The target is a 2Fe-2S ferredoxin-type domain-containing protein from Rhabditida.

Target sequence: MWKNLLSTTPKLLRQLIQHRPYSSESAVKVTFKTRTGDIAATGQLGESLLDVVINNDLPLDGFGACEGTVACCTCHVILNPEHFNRLAEASEEEMDMLDLAPALDDYSRLGCQVVLTKADKPEITVVVPDETRDARTL

Starting antibody Fv, numbered sequentially along each chain: VH: EVQLVQSGAEVKKPGSSVKVSCKASGGSISKLRISWVRQAPGQGLEWMGVIYQLLGILNYAQKFQGRVTITADESTSTAYMELSSLRSEDTAVYYCARLRRYLSRFDSWGQGTLVTVSS VL: NFMLTQPHSVSESPGKTVTISCTRSSGSIGDRPVQWYQQRPGSAPTTVIYENNKRPSGVPDRFSGSIDSSSNSASLTISGLKTEDEADYYCQSSDSDRNGVVFGGGTKLTVL

Structure prediction before any mutation:
């Protein structure tokens, strides 16, 4: 019986199970620009862009294949300069994966490493490149 | 962190060839973009070329096309630069350096190898 | 297919400020990130500025970098000059495919 309740649970209850506060004050609108169109979602402060994709079940096929373990570049996003410049420097592991990215840009980051902060309110836009590469399949 | 250690100084005659080695630690050589940069006495830095075995990348600066051969050996974790048909103006310190393609910067340099070309 | 031009030498007294320019011959200086390297005699170069204006860990904040689109140039500024700052300085950028590298001609900084 409880399994059926979890399987039909609305989005708000799933967020509570993850122990994340949910409020409109902590919300950030995130638009993912893709070759085929824009995908909008709401993220919460402290979520990564990968978390936003997963938690909203966004139709970004193959995005985040390594589940944030920094073992692929399939969560590659391109940020606008202001957003990029306020982030902490990429780690050596992130830079190693970005070095493999086919559509690498000067403002590229791995989405699993881009965490929403107050500075991102009320909204951000990120570009999802067409091509990615998974280092695990090379 | 990547560390690069180069072979020792060499003295060569004009018309001969030199092969300088660059051993990497802290990473697999095939997964590193290794560039070669030279510096003639009292002169500036001059980029020669790059190898990145994982993706099959091998590019030479136009000035050195036809005289330089850059290779790498995964089993020894070593990159090589061979310069043929040496002239006196090829006298220089030759550096290997790890090129970070992300942001296009060098973040690790070998200690340099002096090659002297004299009759 | 561009060149980066630096002054051959600059000099200034301890405690003062010096600026080293790096002018791009074609295309925009802002097209690709600019790095600055310091090289002391007998040593390999070391990074003092990357991504136009960022400092690696351990580089003092008296080193700064900037871009000027109107003159199509990058600049390295060193304030509070110390005698240990006496070195050669190179700017560096890359071509559009990120596998080719362009160095400036180098600037000898003398601290009098």
């Amino acid at each position: 019986m409880w399994k059926n309740l979890l399987s039909t649970t609305p989005k708000l209850l799933r967020q509570l199970i993850q122990h994340r506060p949910y409020s409109s004050e902590s919300a950030v609108k995130v638009t993912f620009k893709t070759r085929t169109g824009d995908i909008a979602a709401t993220g919460q402060l402290g979520e990564s862009l990968l978390d936003v994709v997963i938690n909203n079940d966004l139709p970004l096929d193959g995005f985040g294949a390594c589940e944030g373990t920094v073992a692929c570049c399939t969560c590659h996003v391109i940020l606008n300069p202001e957003h990029f410049n306020r982030l902490a420097e990429a780690s050596e592991e992130e830079m190693d994966m970005l070095d493999l990215a086919p559509a690498l840009d000067d403002y590229s980051r791995l989405g699993c490493q881009v965490v929403l902060t107050k500075a991102d309110k009320p909204e951000i836009t990120v570009v999802v490149p067409d091509e990615t590469r998974d280092a695990r399949t090379l | 962190e990547v560390q690069l250690v180069q072979s020792g100084a060499e003295v060569k005659k004009p018309g001969s060839s030199v092969k300088v080695s660059c051993k990497a630690s802290g990473g697999s050589i095939s997964k590193l973009r290794i560039s070669w940069v030279r510096q003639a006495p009292g002169q500036g830095l001059e980029w020669m070329g790059v190898i990145y075995q994982l993706l099959g990348i091998l590019n030479y600066a136009q000035k050195f096309q036809g005289r330089v051969t850059i290779t790498a050996d995964e089993s020894t974790s070593t990159a090589y630069m061979e310069l043929s048909s040496l002239r006196s103006e090829d006298t220089a310190v030759y550096y290997c350096a790890r090129l970070r393609r992300y942001l296009s910067r060098f973040d690790s340099w070998g200690q340099g190898t002096l090659v002297t070309v004299s009759s | 297919n561009f060149m980066l031009t630096q002054p051959h030498s600059v000099s200034e007294s301890p405690g003062k400020t010096v600026t080293i320019s790096c002018t791009r011959s074609s295309g925009s200086i802002g097209d690709r990130p600019v790095q600055w390297y310091q090289q002391r005699p007998g040593s390999a170069p070391t990074t003092v500025i990357y991504e136009n204006n960022k400092r690696p860990s351990g580089v003092p904040d008296r080193f700064s970098g900037s871009i000027d689109s109107s003159s199509n140039s990058a600049s390295l500024t060193i304030s509070g000059l110390k005698t240990e700052d006496e070195a050669d300085y190179y700017c560096q950028s890359s071509d559009s495919d990120r596998n080719g590298v362009v160095f400036g001609g180098g600037t000898k900084l003398t601290v009098l």

None of these binders has been made or tested, and both their structures and their binding effects are computed predictions.

In trial 1, modeling suggests that the binder roughly retains its affinity upon heavy Tyr102Arg. This CDR-H3 tyrosine lies against target Phe84, Met95, Leu98, Leu104 and Ser108 and hydrogen-bonds to the Ser108 backbone, while its own backbone bonds to target Asp99. Arginine keeps Phe84 and Leu104 and bonds to the target Asp106 backbone instead. Elsewhere, heavy Leu54 reaches target Leu100, and heavy Arg98 loses its salt bridge to target Asp96. The gains and losses may balance, and the starting design remains the parent, the best design so far.

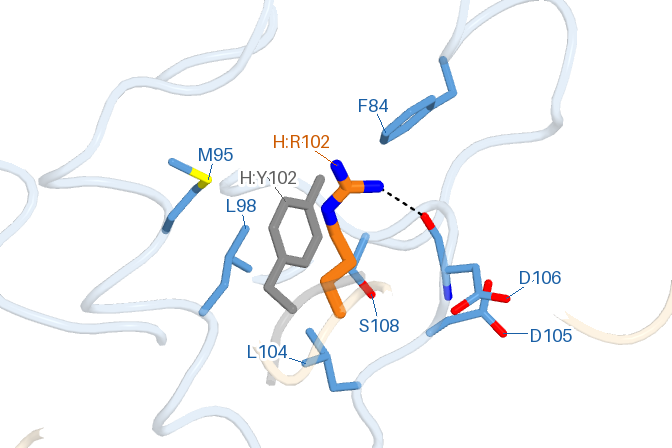
Heavy Tyr102Arg, with the old side chain gray, the new one orange, and target residues including Phe84, Leu104, Asp106 and Ser108 blue. In every panel, a dashed line is a polar contact in that particular model; the discussion ignores those that don't recur across predictions.

In trial 2, the light Arg98Thr variant is set against the parent, and its predicted binding is inferior. The CDR-L3 arginine forms a salt bridge with target Asp106, touches Leu104 and Asp105 in the same loop, and hydrogen-bonds to the Leu104 backbone. The variant cannot be placed reliably, but a short, neutral threonine is unlikely to replace these interactions. The change is dropped.

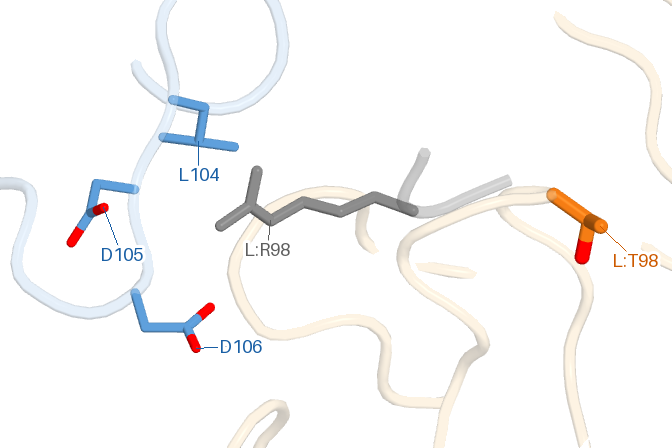
Light Arg98Thr, laid onto the parent's pose beside target Leu104, Asp105 and Asp106.

If heavy Arg100Ile + light Arg98Asn goes ahead, as in trial 3, the parent is predicted to be by far the better binder. Heavy Arg100, in CDR-H3, rests on target Met95 and forms salt bridges with Glu92, Asp96 and Asp99 along the same helix. Both changes remove a positive charge facing acidic residues, a plausible cost, although the variant's pose is uncertain and the heavy change is not examined alone. The parent stays.

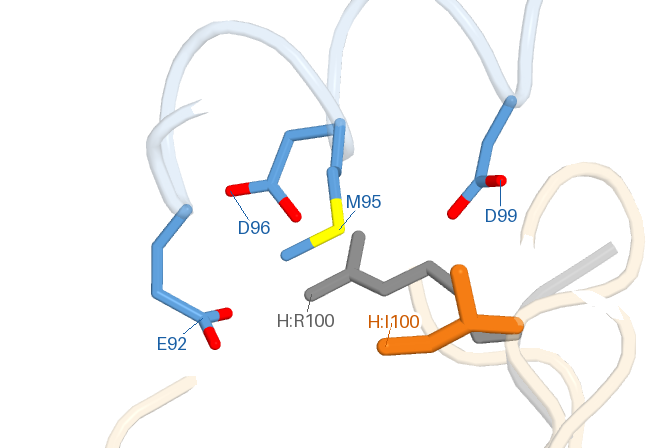
Heavy Arg100Ile, laid onto the parent's pose beside target Glu92, Met95, Asp96 and Asp99.

When trial 4 engineers heavy Arg33Ser + heavy Arg100Leu into the binder, the target is expected to find it a much looser partner. Heavy Arg33, in CDR-H1, only grazes target Asp99, so the removal of the heavy Arg100 salt bridges is the likelier cause. The two effects cannot be separated, however, and no dependable pose emerges. Neither change is kept.

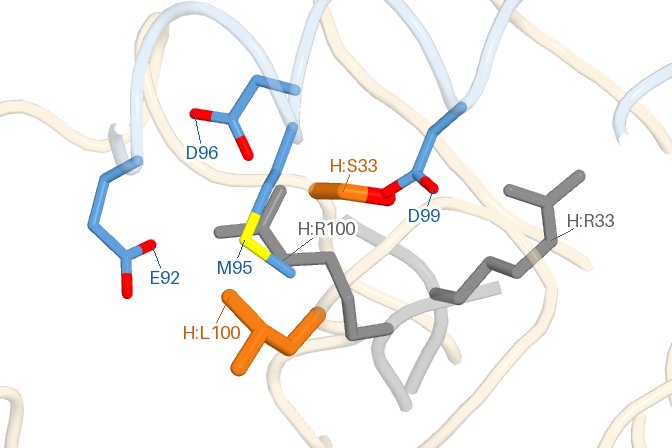
Heavy Arg33Ser + heavy Arg100Leu, with target Glu92, Met95, Asp96 and Asp99.

In trial 5, the sequence containing heavy Arg105Gly is predicted to bind far more loosely and is set aside. This CDR-H3 arginine merely brushes target Met95, and the variant's placement is unresolved, so contacts do not explain the size of the loss. Glycine may make the loop too flexible, or the positive charge may matter near an acidic surface.

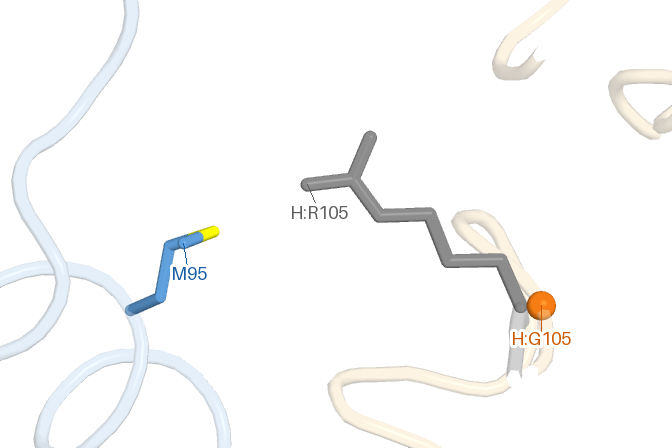
Heavy Arg105Gly, laid onto the parent's pose beside target Met95.

In trial 6, the modeled interaction of the light Asp97Gly variant loses strength against the parent, which is retained. The aspartate has no persistent target contact, and the variant yields no trustworthy pose. An indirect effect is possible, such as a loosening of the CDR-L3 loop that presents light Arg98.

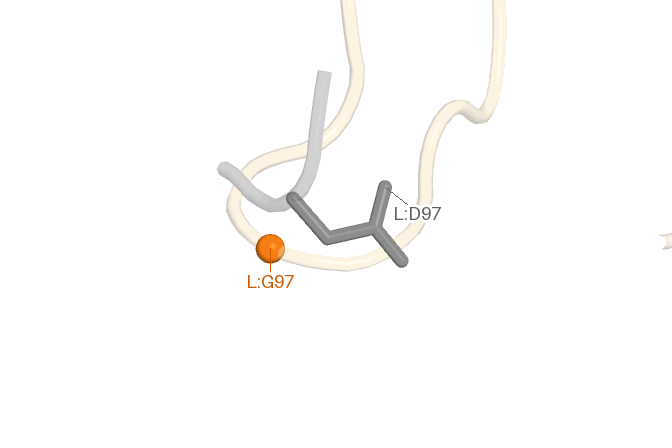
Light Asp97Gly, laid onto the parent's pose, with no target residue close enough to draw.

In trial 7, modeling suggests that the binder loses a great deal of affinity upon heavy Tyr102Asp. The variant's contacts cannot be assigned, but aspartate is probably too small to cover the largely hydrophobic patch that tyrosine occupies. It would also bring negative charge close to target Asp99 and Asp106. Tyrosine stays.

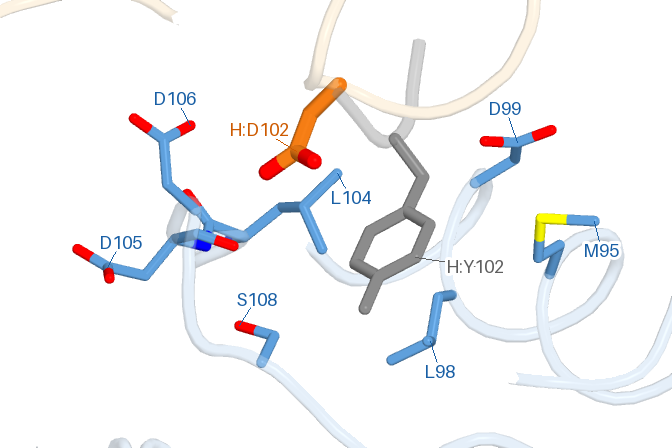
Heavy Tyr102Asp, laid onto the parent's pose among target residues including Met95, Leu98, Asp99 and Asp106.

In trial 8, the light Pro33Phe variant is compared with the parent, and its computed binding is superior. Proline at this CDR-L1 position touches only target Asp106. Phenylalanine keeps that contact, adds a hydrogen bond to it through its own backbone, and reaches target Phe84 and Tyr107. These additions appear to outweigh a lost salt bridge between light Arg32 and target Asp106. The variant becomes the parent.

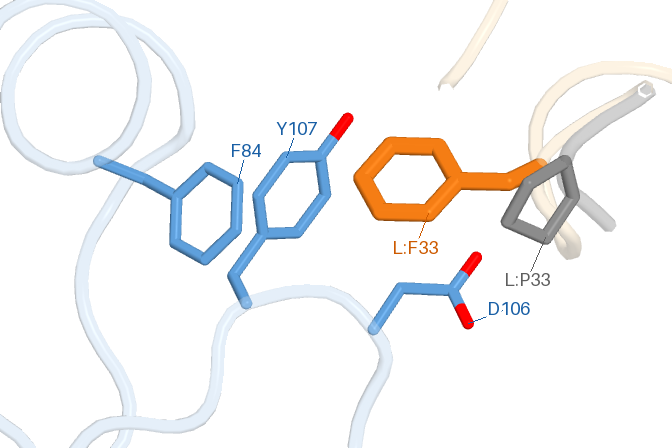
Light Pro33Phe, with target Phe84, Asp106 and Tyr107.

If heavy Asp107Thr goes ahead, as in trial 9, the parent is predicted to be outperformed as a binder. Neither residue at this CDR-H3 position holds a steady contact with the target, so there is no direct explanation. The aspartate does lie near target Glu92 in the starting design, which suggests that removing its charge may ease repulsion. The change is carried forward.

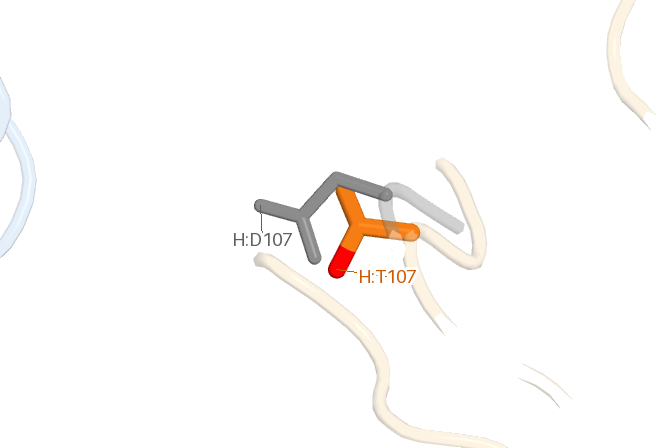
Heavy Asp107Thr, with no target residue close enough to draw.

With heavy Arg33Lys + heavy Leu103Arg built into the binder in trial 10, the target is expected to find it a tighter partner. In CDR-H3, leucine touches target Met95, whereas arginine lies against target Phe84 and Asp106 and hydrogen-bonds to the Asp106 backbone. Heavy Lys33 gives up the bond that the parent's arginine makes to the target Asp99 backbone, but heavy Arg98 gains a salt bridge to Asp99 and heavy Arg101 settles against it. Heavy Tyr52 and Leu55 lose some packing, and light Glu51 approaches the like-charged target Glu89. Added positive charge plausibly suits this surface, though neither change is isolated. Both enter the parent.

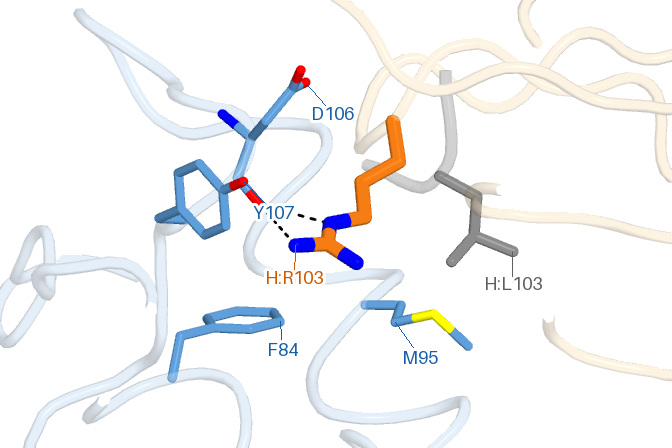
Heavy Leu103Arg, with target Phe84, Met95, Asp106 and Tyr107.

In trial 11, the sequence containing heavy Lys33Ala + heavy Leu54Tyr + light Phe33Pro is predicted to bind more tightly and becomes the parent. In CDR-H2, tyrosine rests on target Leu100, which leucine only skims. Heavy Lys31 also meets Leu100, heavy Leu55 meets target Pro102, and the heavy Arg101 backbone bonds to target Asp99. Neither lysine nor alanine at heavy 33 has a lasting contact, and the restored light Pro33 keeps target Asp106 but releases Tyr107. Fuller packing around Leu100 may explain the gain, but no single change can be credited.

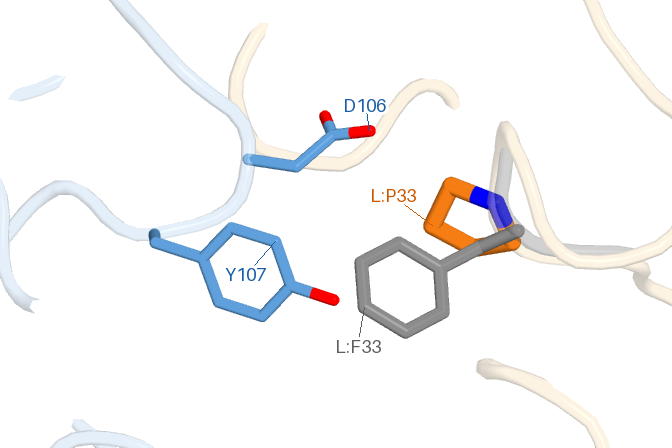
Light Phe33Pro, with target Asp106 and Tyr107.

In trial 12, the modeled interaction of the heavy Tyr102Met variant loses much strength against the parent, which stands. Methionine preserves the contacts with target Phe84, Met95, Leu98 and Leu104 but neither touches nor bonds to Ser108. Heavy Arg101 and light Arg32 also lose contacts. Given the earlier tolerance of arginine but not aspartate, the site seems to favor a large side chain that both packs and donates a hydrogen bond to the target backbone.

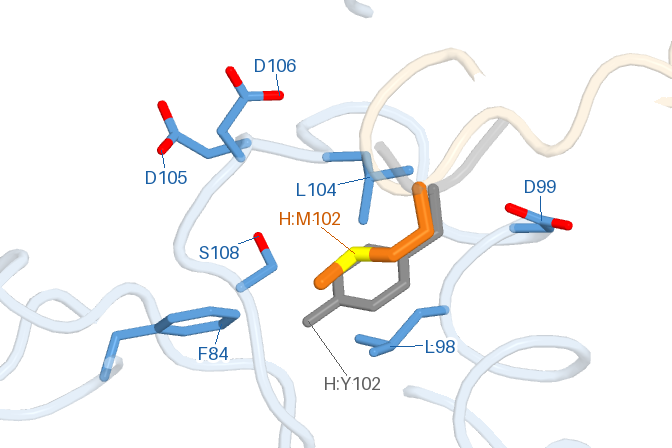
Heavy Tyr102Met, with target residues including Phe84, Leu98, Leu104 and Ser108.

If heavy Arg100Tyr + light Pro33His goes ahead, as in trial 13, the parent is predicted to remain much the better binder. Histidine touches target Asp106 as proline does. Tyrosine lies along target Met95, Asp96 and Asp99 and hydrogen-bonds to Met95 and Asp96, but cannot form arginine's salt bridges. Heavy Arg101 and Tyr102 lose contacts as well. Neutral contacts appear a poor substitute for charge here, although histidine may share the blame. Both changes are discarded.

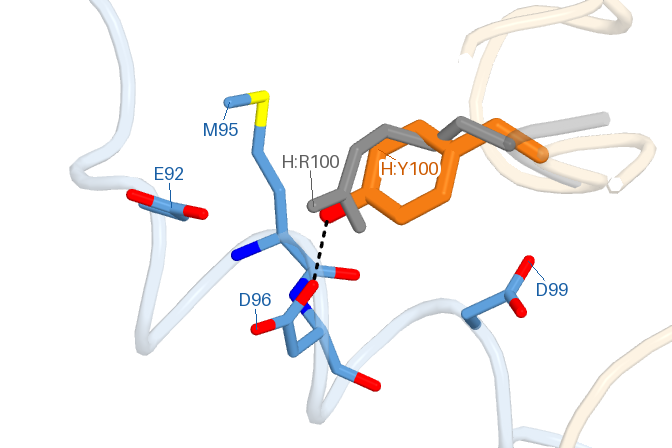
Heavy Arg100Tyr, with target Glu92, Met95, Asp96 and Asp99.

When trial 14 introduces heavy Arg105Ile, the target is expected to find the binder a looser partner. Arginine makes only glancing contact with target Glu92 and Met95, and isoleucine makes none consistently. Nearby, heavy Arg100 loses its salt bridge to target Asp99, and heavy Arg101 loses its packing there and its bond to the target Pro102 backbone. Together with the glycine result, this suggests that heavy Arg105 supports CDR-H3 through its shape or charge. The change is not adopted.

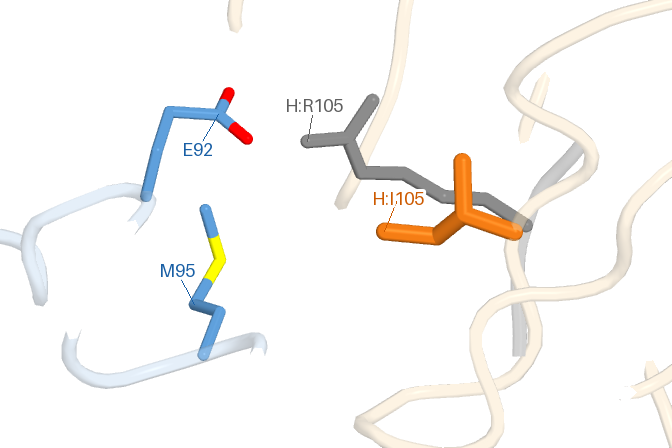
Heavy Arg105Ile, with target Glu92 and Met95.

The best design overall comes from trial 11 and is predicted, with a confidently modeled interface, to bind far better than the start. Its net changes, all in the heavy chain, are Arg33Ala + Leu54Tyr + Leu103Arg + Asp107Thr.

Final sequence: VH: EVQLVQSGAEVKKPGSSVKVSCKASGGSISKLAISWVRQAPGQGLEWMGVIYQYLGILNYAQKFQGRVTITADESTSTAYMELSSLRSEDTAVYYCARLRRYRSRFTSWGQGTLVTVSS VL: NFMLTQPHSVSESPGKTVTISCTRSSGSIGDRPVQWYQQRPGSAPTTVIYENNKRPSGVPDRFSGSIDSSSNSASLTISGLKTEDEADYYCQSSDSDRNGVVFGGGTKLTVL

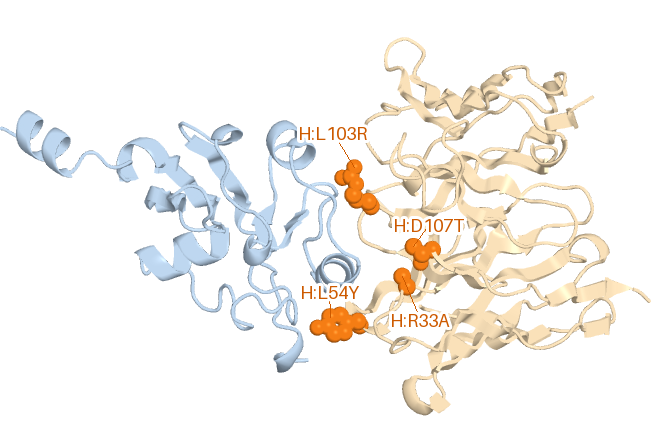
The final complex, with the target pale blue, the binder pale orange, and side chains that differ from the start as orange spheres.

Against this acidic target, the predictions favor an arginine-rich CDR-H3. Heavy Arg98 and Arg100 pair with the target's helical carboxylates, while heavy Arg101 and Arg103 bond to the backbone of the adjoining loop. Heavy 102 calls for bulk and a hydrogen-bond donor, as in tyrosine or arginine. Around this core, the best design sets aromatic heavy Tyr54 on target Leu100, light Arg32 on target Asp106 and light Tyr50 on target Glu89, with neutral threonine at heavy 107. Light 33 accommodates proline or phenylalanine, depending on context.

The predictions disfavor aspartate or methionine at heavy 102, and every variant with a neutral residue at heavy 100, though each carries a second change. They also favor keeping light Arg98, whose contacts appear at the start but not in the final interface. Finally, they caution against replacing heavy Arg105 or putting glycine at light 97, even though these positions scarcely meet the target.